Q: The target is the restriction endonuclease type IV Mrr domain-containing protein from unclassified Candidatus Bathyarchaeota.

Target sequence: MSLIELTVEYFKAVGYDVRRDVELQGRWNIRWKFDLLLEDDFGLLRGVWIRNWKRTVGVNVVLMLDRASEDVGLGKPLLIANGFSISAYAYATRRGIELLTFEEILGFLRKSAMMPHRYIPE

Starting minibinder, the first reference: DEEEEEIAEIERLLERFRKNGHITREEMQQAIEFLQRFANAEDEDEDYDPEFARRMQNLFEAVIYLLEYFEFRFGFREDERRRRRSRRRRRRQ

Structure prediction before any mutation:
């Protein structure tokens, strides 16, 4: 199972409806791609970027996600990577951007597999 | 190398904007294409250069500012077009 597939399973387990490889149009006809688009029970949409880099993700990527999300009118954005710089965490905290590591996602999925949470009915 | 040429083109575009207060339609298209490529960049983690990353962040912010500036100017042009349409309709009466 790929890291993207594991990430999708994570968000489904948390209670999101998940769409993959979504492209939305913003200002100046700029098209923003999101690896995932999440929808909660209230219809709020969140854009997700996934960056499987060995190096930490810097603040520039978080800033780009923030602007992409605002440009297309999405809610709290989410960035997934192996690690983030101190500056990235600082910016994300100020802006309400969620940063997750693959280690955190895998940890959740291992715990859920040992104690499965099967159904959150609509 | 090819990235350096694109960056240099954007830097020259921003310098012309600083001097002249405007850019051409072609330059605006270049700026938009830069944002599109930067937004979709999936860089390998090899050869990470903090100085390059800082340079890229500065360019991204400058391009956003430039595009917002022209969006503001475009709004003034829309008002002028509306005024011209109103004058044209009055002439027809």
């Amino acid at each position: 199972m790929s890291l993207i597939e594991l990430t999708v399973e994570y968000f489904k387990a948390v209670g999101y409806d998940v769409r993959r490889d979504v492209e939305l149009q913003g200002r100046w006809n700029i098209r923003w791609k999101f690896d995932l688009l999440l929808e909660d029970d209230f219809g709020l949409l969140r854009g997700v970027w996934i960056r499987n880099w060995k190096r930490t993700v810097g603040v520039n990527v978080v800033l780009m996600l923030d602007r992409a999300s605002e440009d297309v009118g999405l809610g709290k954005p989410l960035l997934i990577a192996n690690g983030f710089s101190i500056s990235a965490y600082a910016y994300a905290t100020r802006r309400g951007i969620e940063l997750l590591t693959f280690e955190e996602i895998l940890g959740f999925l291992r715990k859920s597999a040992m104690m499965p949470h099967r159904y959150i009915p609509e | 190398d090819e990235e350096e040429e694109e960056i240099a083109e954007i830097e020259r575009l921003l310098e012309r904007f600083r001097k002249n207060g405007h850019i051409t339609r072609e330059e605006m298209q270049q700026a938009i294409e830069f944002l599109q490529r930067f937004a979709n960049a999936e860089d390998e983690d090899e050869d990470y250069d903090p100085e390059f990353a800082r340079r890229m962040q500065n360019l991204f912010e400058a391009v956003i500012y430039l595009l917002e500036y022209f969006e503001f100017r475009f709004g003034f042009r829309e008002d002028e077009r509306r005024r011209r349409r109103s004058r044209r309709r009055r002439r027809r009466q």

A: All structures and binding changes here are computed, not observed.

Q: Binder Asp45 hydrogen-bonds to the backbone of target Lys54 and Arg55, Glu44 and Ala53 graze the target, and Ala41 has no steady contact. Would Ala41Phe+Glu44Asn+Asp45Asn+Ala53Arg make a poorer binder?

A: Yes, a poorer one is predicted. No reliable pose emerges, so the cause is unclear.

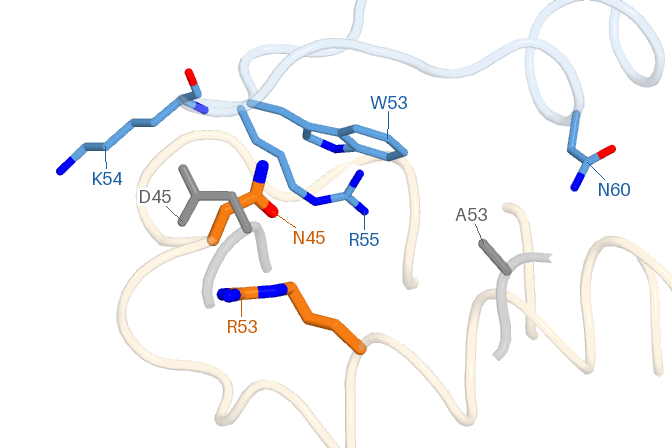
Asp45Asn and Ala53Arg near target Trp53, Lys54, Arg55 and Asn60, with old side chains gray, new ones orange and target residues blue. Each close-up shows one of several predicted models, with close polar atoms joined by dashes; a bond that most other predictions lack is treated as absent in the text.

Q: Binder Ala39 touches target Trp32, Asp43's backbone bonds to Trp53, and Glu44 and Ala53 brush Arg55 and Asn60 respectively. Does Ala39Gln+Asp43Glu+Glu44Pro+Ala53Glu make the binder stickier?

A: Yes, stickier in the prediction, and this mutant becomes the reference. The pose shifts. Gln39 hydrogen-bonds to the target backbone at Arg31 and Lys33, Glu43 takes over Asp45's backbone bonds, Pro44 rests on Trp53 and Arg55, and Glu53 bonds to Ser85 and Val59's backbone. Longer polar side chains plausibly reach unpaired backbone groups, though no mutation can be credited alone.

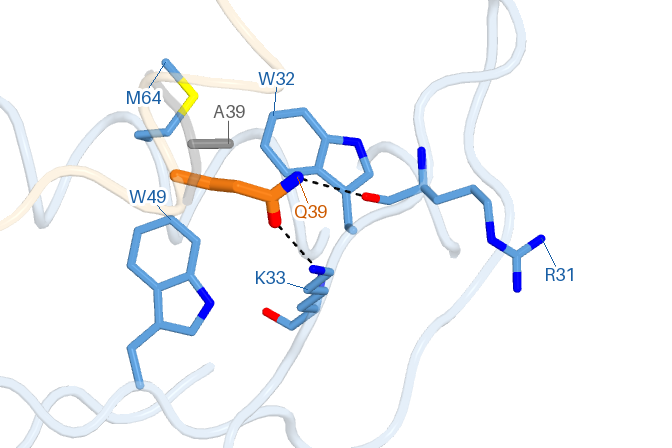
Ala39Gln beside target Arg31, Trp32, Lys33 and Trp49.

Q: Binder Glu53 bonds to target Val59 and Ser85. With Glu53Arg as the only difference, would binding remain the same?

A: No, predicted binding falls sharply. Arginine only skims the site, probably because it cannot accept hydrogen bonds as a carboxylate does.

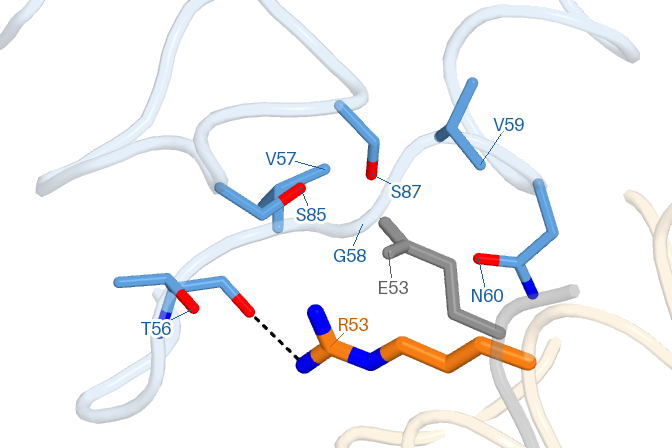
Glu53Arg near target Gly58, Val59 and Ser85.

Q: Binder Gln39 bonds to a target strand, Asn40 grazes Lys33, and Glu68 and Glu71 pair with Arg27. How does Gln39Lys+Asn40Leu+Glu68Val+Glu71Arg affect the bound state?

A: The modelled bound state is destabilised, and the pose differs. Lys39 loses the strand bonds, Leu40 and Val68 find no steady partner, and Arg71 puts positive charge near target Arg27. Any of these could contribute.

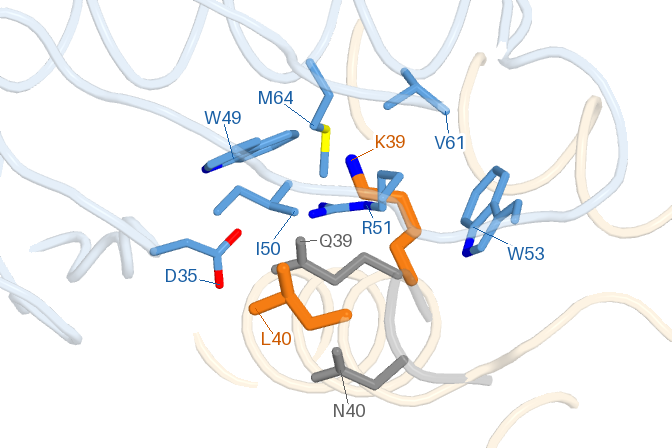
Gln39Lys and Asn40Leu near target Trp49, Arg51 and Trp53, with the old binder overlaid on the new pose.

Q: Binder Met56, in helix 3, lies against target Asn60. Would Met56Pro give a poorer binder?

A: Yes, a far poorer one is predicted. The contact disappears, and proline, lacking a backbone NH, likely disturbs the helix.

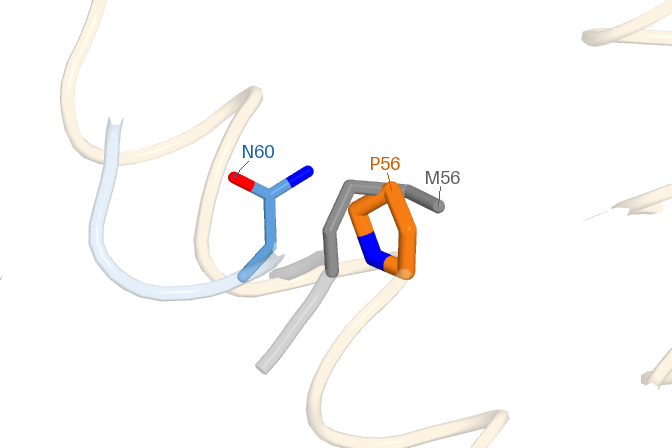
Met56Pro beside target Asn60.

Q: Binder Gln36, Glu43 and Glu53 all bond to the target backbone, and Ile64 touches target Arg67. Does Gln36Glu+Glu43Ile+Glu53Tyr+Ile64Glu make it stickier?

A: No, it is predicted to be much less sticky, with no trustworthy pose. Losing several backbone bonds at once is a possible cause.

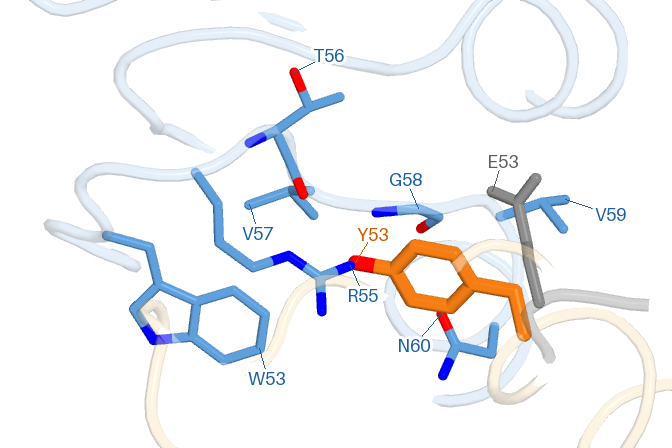
Glu53Tyr near target Gly58, Val59 and Asn60, with the mutant overlaid on the earlier pose.

Q: Binder Leu67 rests on target Trp28. With Leu67Tyr alone, would binding stay the same?

A: No, computed binding decreases. Tyrosine keeps Trp28 and adds target Ile30 and a hydrogen bond to Asp71, but binder Leu35 loses Ile30 and Glu68 switches salt bridges. The larger ring may displace its neighbours.

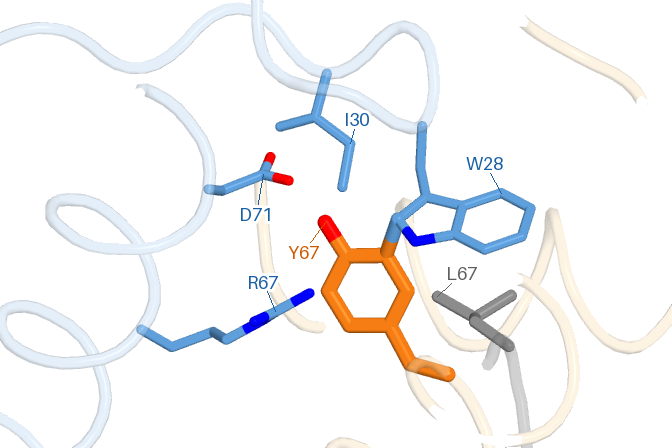
Leu67Tyr among target Trp28, Ile30 and Asp71.

Q: Binder Glu53 also lies against target Gly58 and Val59. What does Glu53Asn do to the bound state?

A: It is predicted to destabilise it. Asparagine makes no lasting contact, and is probably too short and too weak an acceptor to replace glutamate.

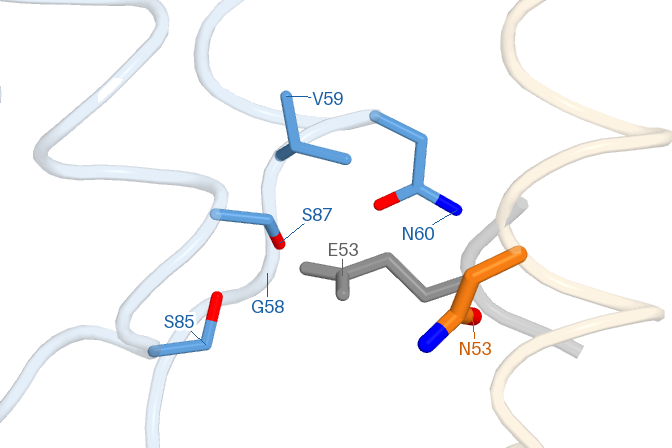
Glu53Asn near target Gly58, Val59 and Ser85.

Q: Suppose Glu53Tyr replaces that same link to target Val59 and Ser85. Is the binder poorer?

A: Yes, poorer in the prediction. Tyrosine merely brushes target Asn60. With arginine and asparagine also losing these bonds, the site appears to want a carboxylate.

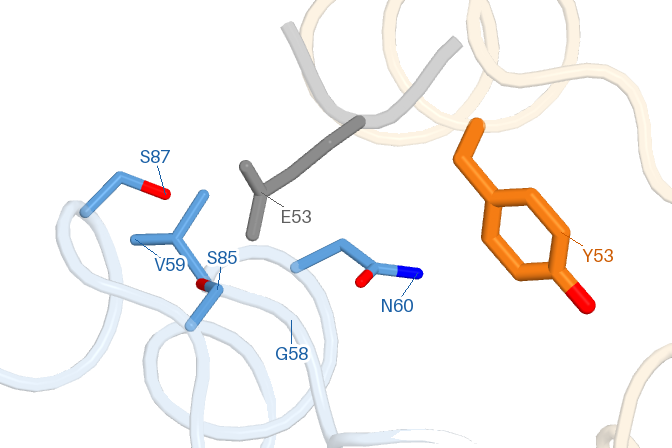
Glu53Tyr near target Val59, Asn60 and Ser85.

Q: Binder Glu46, in a loop, grazes target Arg55. Does Glu46Asp make the binder stickier?

A: No, it is predicted to be about equally sticky, and the reference stays. Aspartate keeps the charge and the glancing contact, so length seems unimportant here.

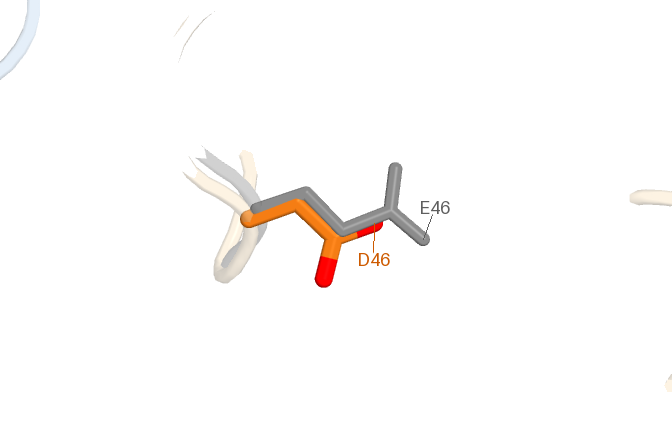
Glu46Asp, with no target residue close enough to draw.

Q: Binder Gln39 bonds to the backbone of target Arg31 and Lys33 and touches Trp32 and Trp49. Would binding be unchanged by Gln39Glu alone?

A: No, modelled binding decreases. Glutamate keeps the packing and the Lys33 bond but loses Arg31, as does binder Gln36. An amide both donates and accepts hydrogen bonds, which probably suits a strand edge better than a carboxylate, which only accepts.

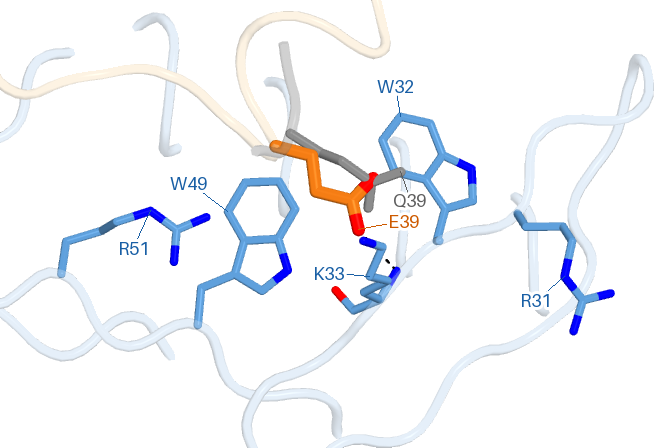
Gln39Glu beside target Arg31, Trp32, Lys33 and Trp49.

Q: Binder Ile64, in helix 3, touches target Arg67. How would you characterise the effect of Ile64Phe on the bound state?

A: The computed bound state is stabilised, and this mutant is the new reference. Phenylalanine reaches target Trp32 and Leu63 as well as Arg67, apparently filling a hydrophobic hollow that isoleucine leaves open.

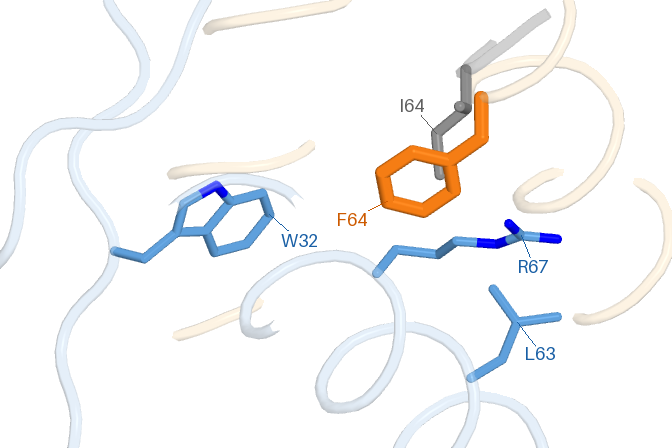
Ile64Phe among target Trp32, Leu63 and Arg67.

Q: Binder Phe64 now spans those three target residues. Would Phe64Leu make a poorer binder?

A: Yes, a much poorer one is predicted. Leucine, like isoleucine, touches only Arg67, suggesting that hydrophobicity is insufficient without the ring's reach.

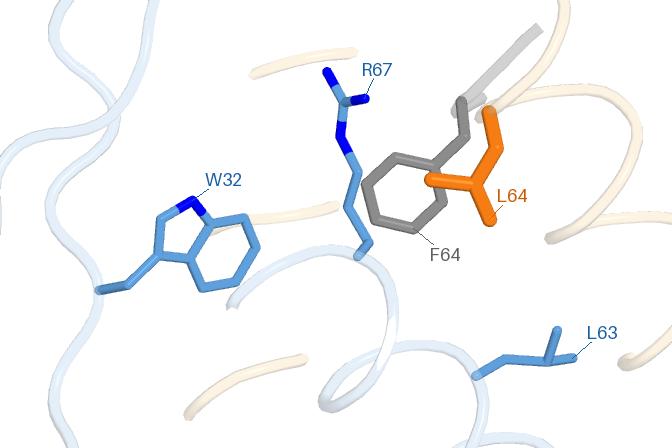
Phe64Leu near target Trp32, Leu63 and Arg67.

Q: Binder Phe60 covers target Asn60 and Met64. Does Phe60Lys make the binder stickier?

A: No, less sticky in the prediction. The pose shifts and lysine keeps only Met64. A flexible, charged chain probably covers this helix face less well than a ring.

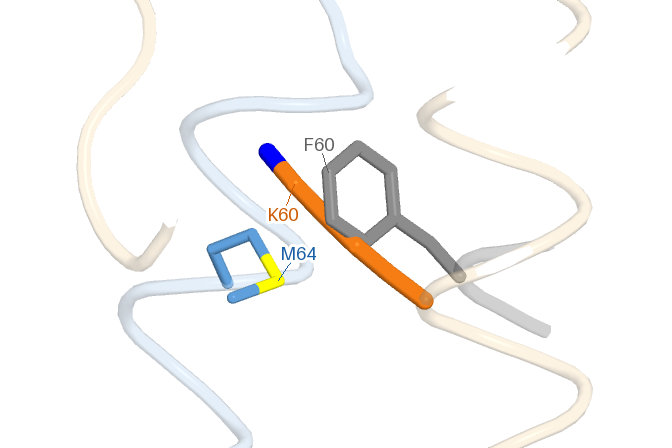
Phe60Lys beside target Met64, with the old binder overlaid on the new pose.

Q: Binder Phe38, in helix 2, also touches target Met64. If Phe38Glu were the only change, would binding hold steady?

A: No, predicted binding increases, making this the reference. Glutamate still touches Met64 and gains no partner, so the contacts do not explain the improvement.

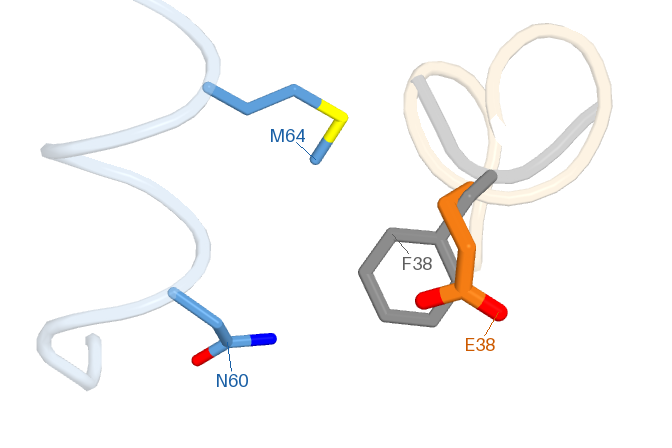
Phe38Glu near target Asn60 and Met64.

Q: Binder Glu42 grazes target Trp53, Phe60 covers Asn60 and Met64, Phe64 sits among Trp32, Leu63 and Arg67, and Phe76 touches Trp28. How does Glu42Ala+Phe60Asp+Phe64Trp+Phe76Leu affect the bound state?

A: It is strongly destabilised in the prediction. Asp60 loses target Asn60, Trp64 loses Trp28, Leu63 and Met64, and Leu76 only skims Trp28, while Ala42 changes little. Poorer aromatic packing is a likely cause, but the mutations cannot be separated.

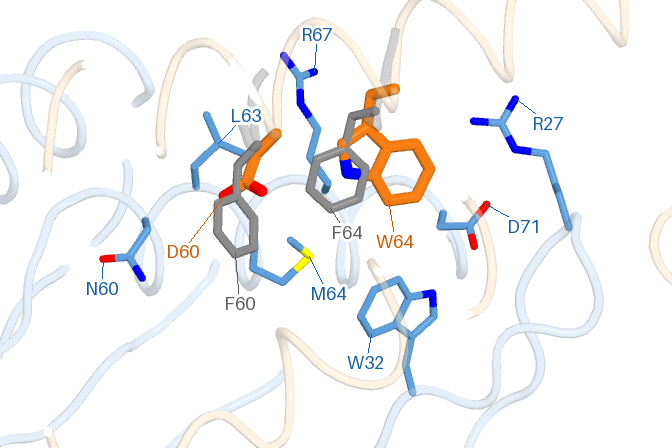
Phe64Trp and Phe60Asp near target Trp32, Leu63, Met64 and Arg67.

Q: Binder Ile32 leans on target Ile30. Suppose Ile32Gln were present. Would the binder be poorer?

A: No, it is predicted to be about as good, and the reference is unchanged. Glutamine keeps Ile30 and bonds to target Trp28's backbone, while binder Gln36 loses Ile30. The gain and loss may cancel.

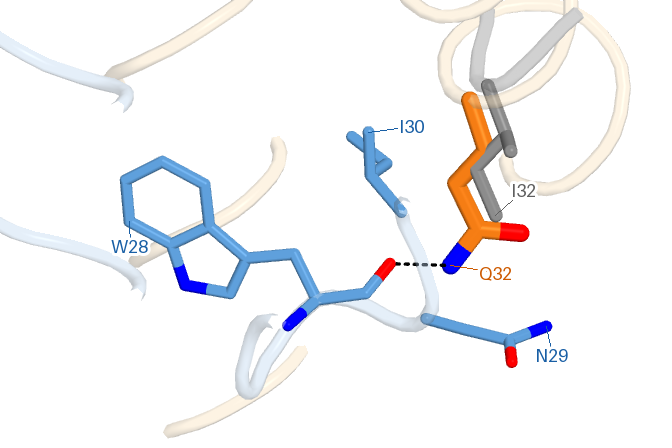
Ile32Gln beside target Trp28, Asn29 and Ile30.

Q: Binder Gln57 touches target Val59. Does Gln57Phe make the binder stickier?

A: No, about equally sticky as modelled, so it is not carried forward. The ring adds target Asn60, Leu63 and Tyr91, but binder Glu61 loses Leu63 and Asp45 loses its bond to Arg55, perhaps offsetting this.

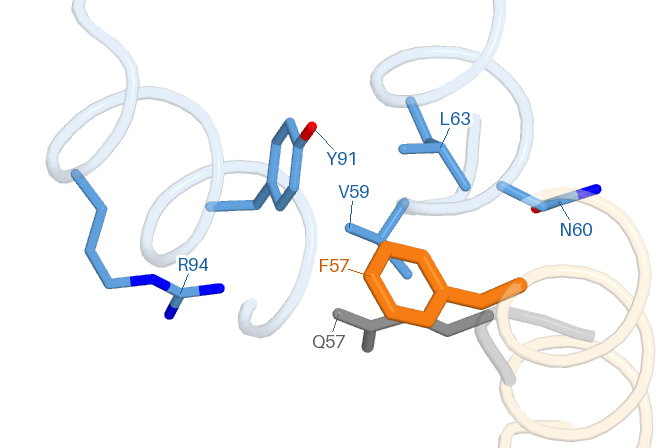
Gln57Phe among target Val59, Asn60, Leu63 and Tyr91.

Q: Binder Phe60 still lies over target Asn60 and Met64. With only Phe60Arg, would binding remain the same?

A: No, computed binding drops steeply. Like lysine, arginine keeps only Met64, and binder Glu53 also loses its bond to target Val59. This patch seems to prefer an uncharged ring.

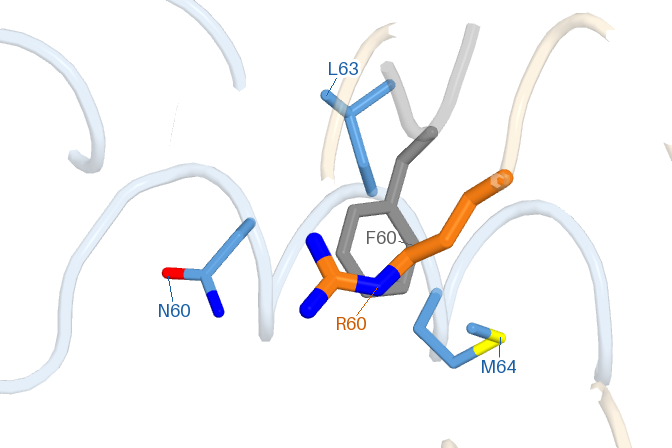
Phe60Arg near target Asn60, Leu63 and Met64.

Q: Which design is best overall?

A: The one carrying Phe38Glu+Ala39Gln+Asp43Glu+Glu44Pro+Ala53Glu+Ile64Phe. It is predicted to bind far better than the start, with a confidently modelled interface.

Final sequence: DEEEEEIAEIERLLERFRKNGHITREEMQQAIEFLQREQNAEEPDEDYDPEFERRMQNLFEAVFYLLEYFEFRFGFREDERRRRRSRRRRRRQ

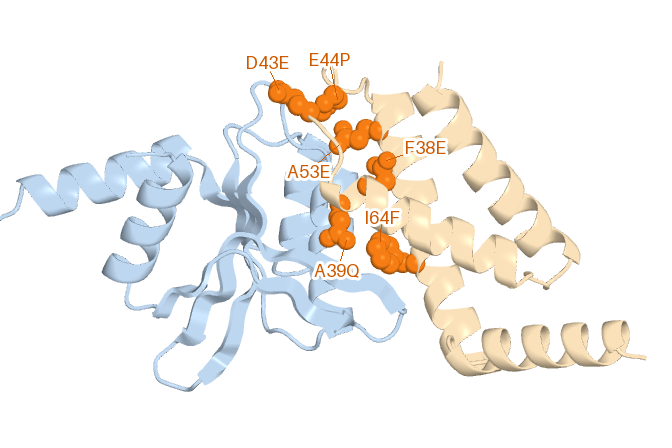
The final complex, with the target pale blue, the binder pale orange and side chains that differ from the start as orange spheres.

Q: What does this target want from a binder?

A: The predictions favor polar side chains that pair with exposed target backbone: binder Gln39 at Arg31 and Lys33, and Glu53 at Val59, with Ser85 alongside. Glu43 does likewise at target Lys54 and Arg55, though it is never changed alone. They also favor phenylalanine at binder 60, over target Asn60 and Met64, and at binder 64, against Trp32, Leu63 and Arg67. Leucine suits binder 67 better than tyrosine, and glutamate suits 38 better than phenylalanine.

Binder positions 32, 46 and 57 tolerate the substitutions tried, and extra contacts alone do not ensure a predicted gain. The predictions argue against positive charge at 53 or 60, an acid at 39, smaller aliphatic side chains at 64, and proline at 56 in helix 3.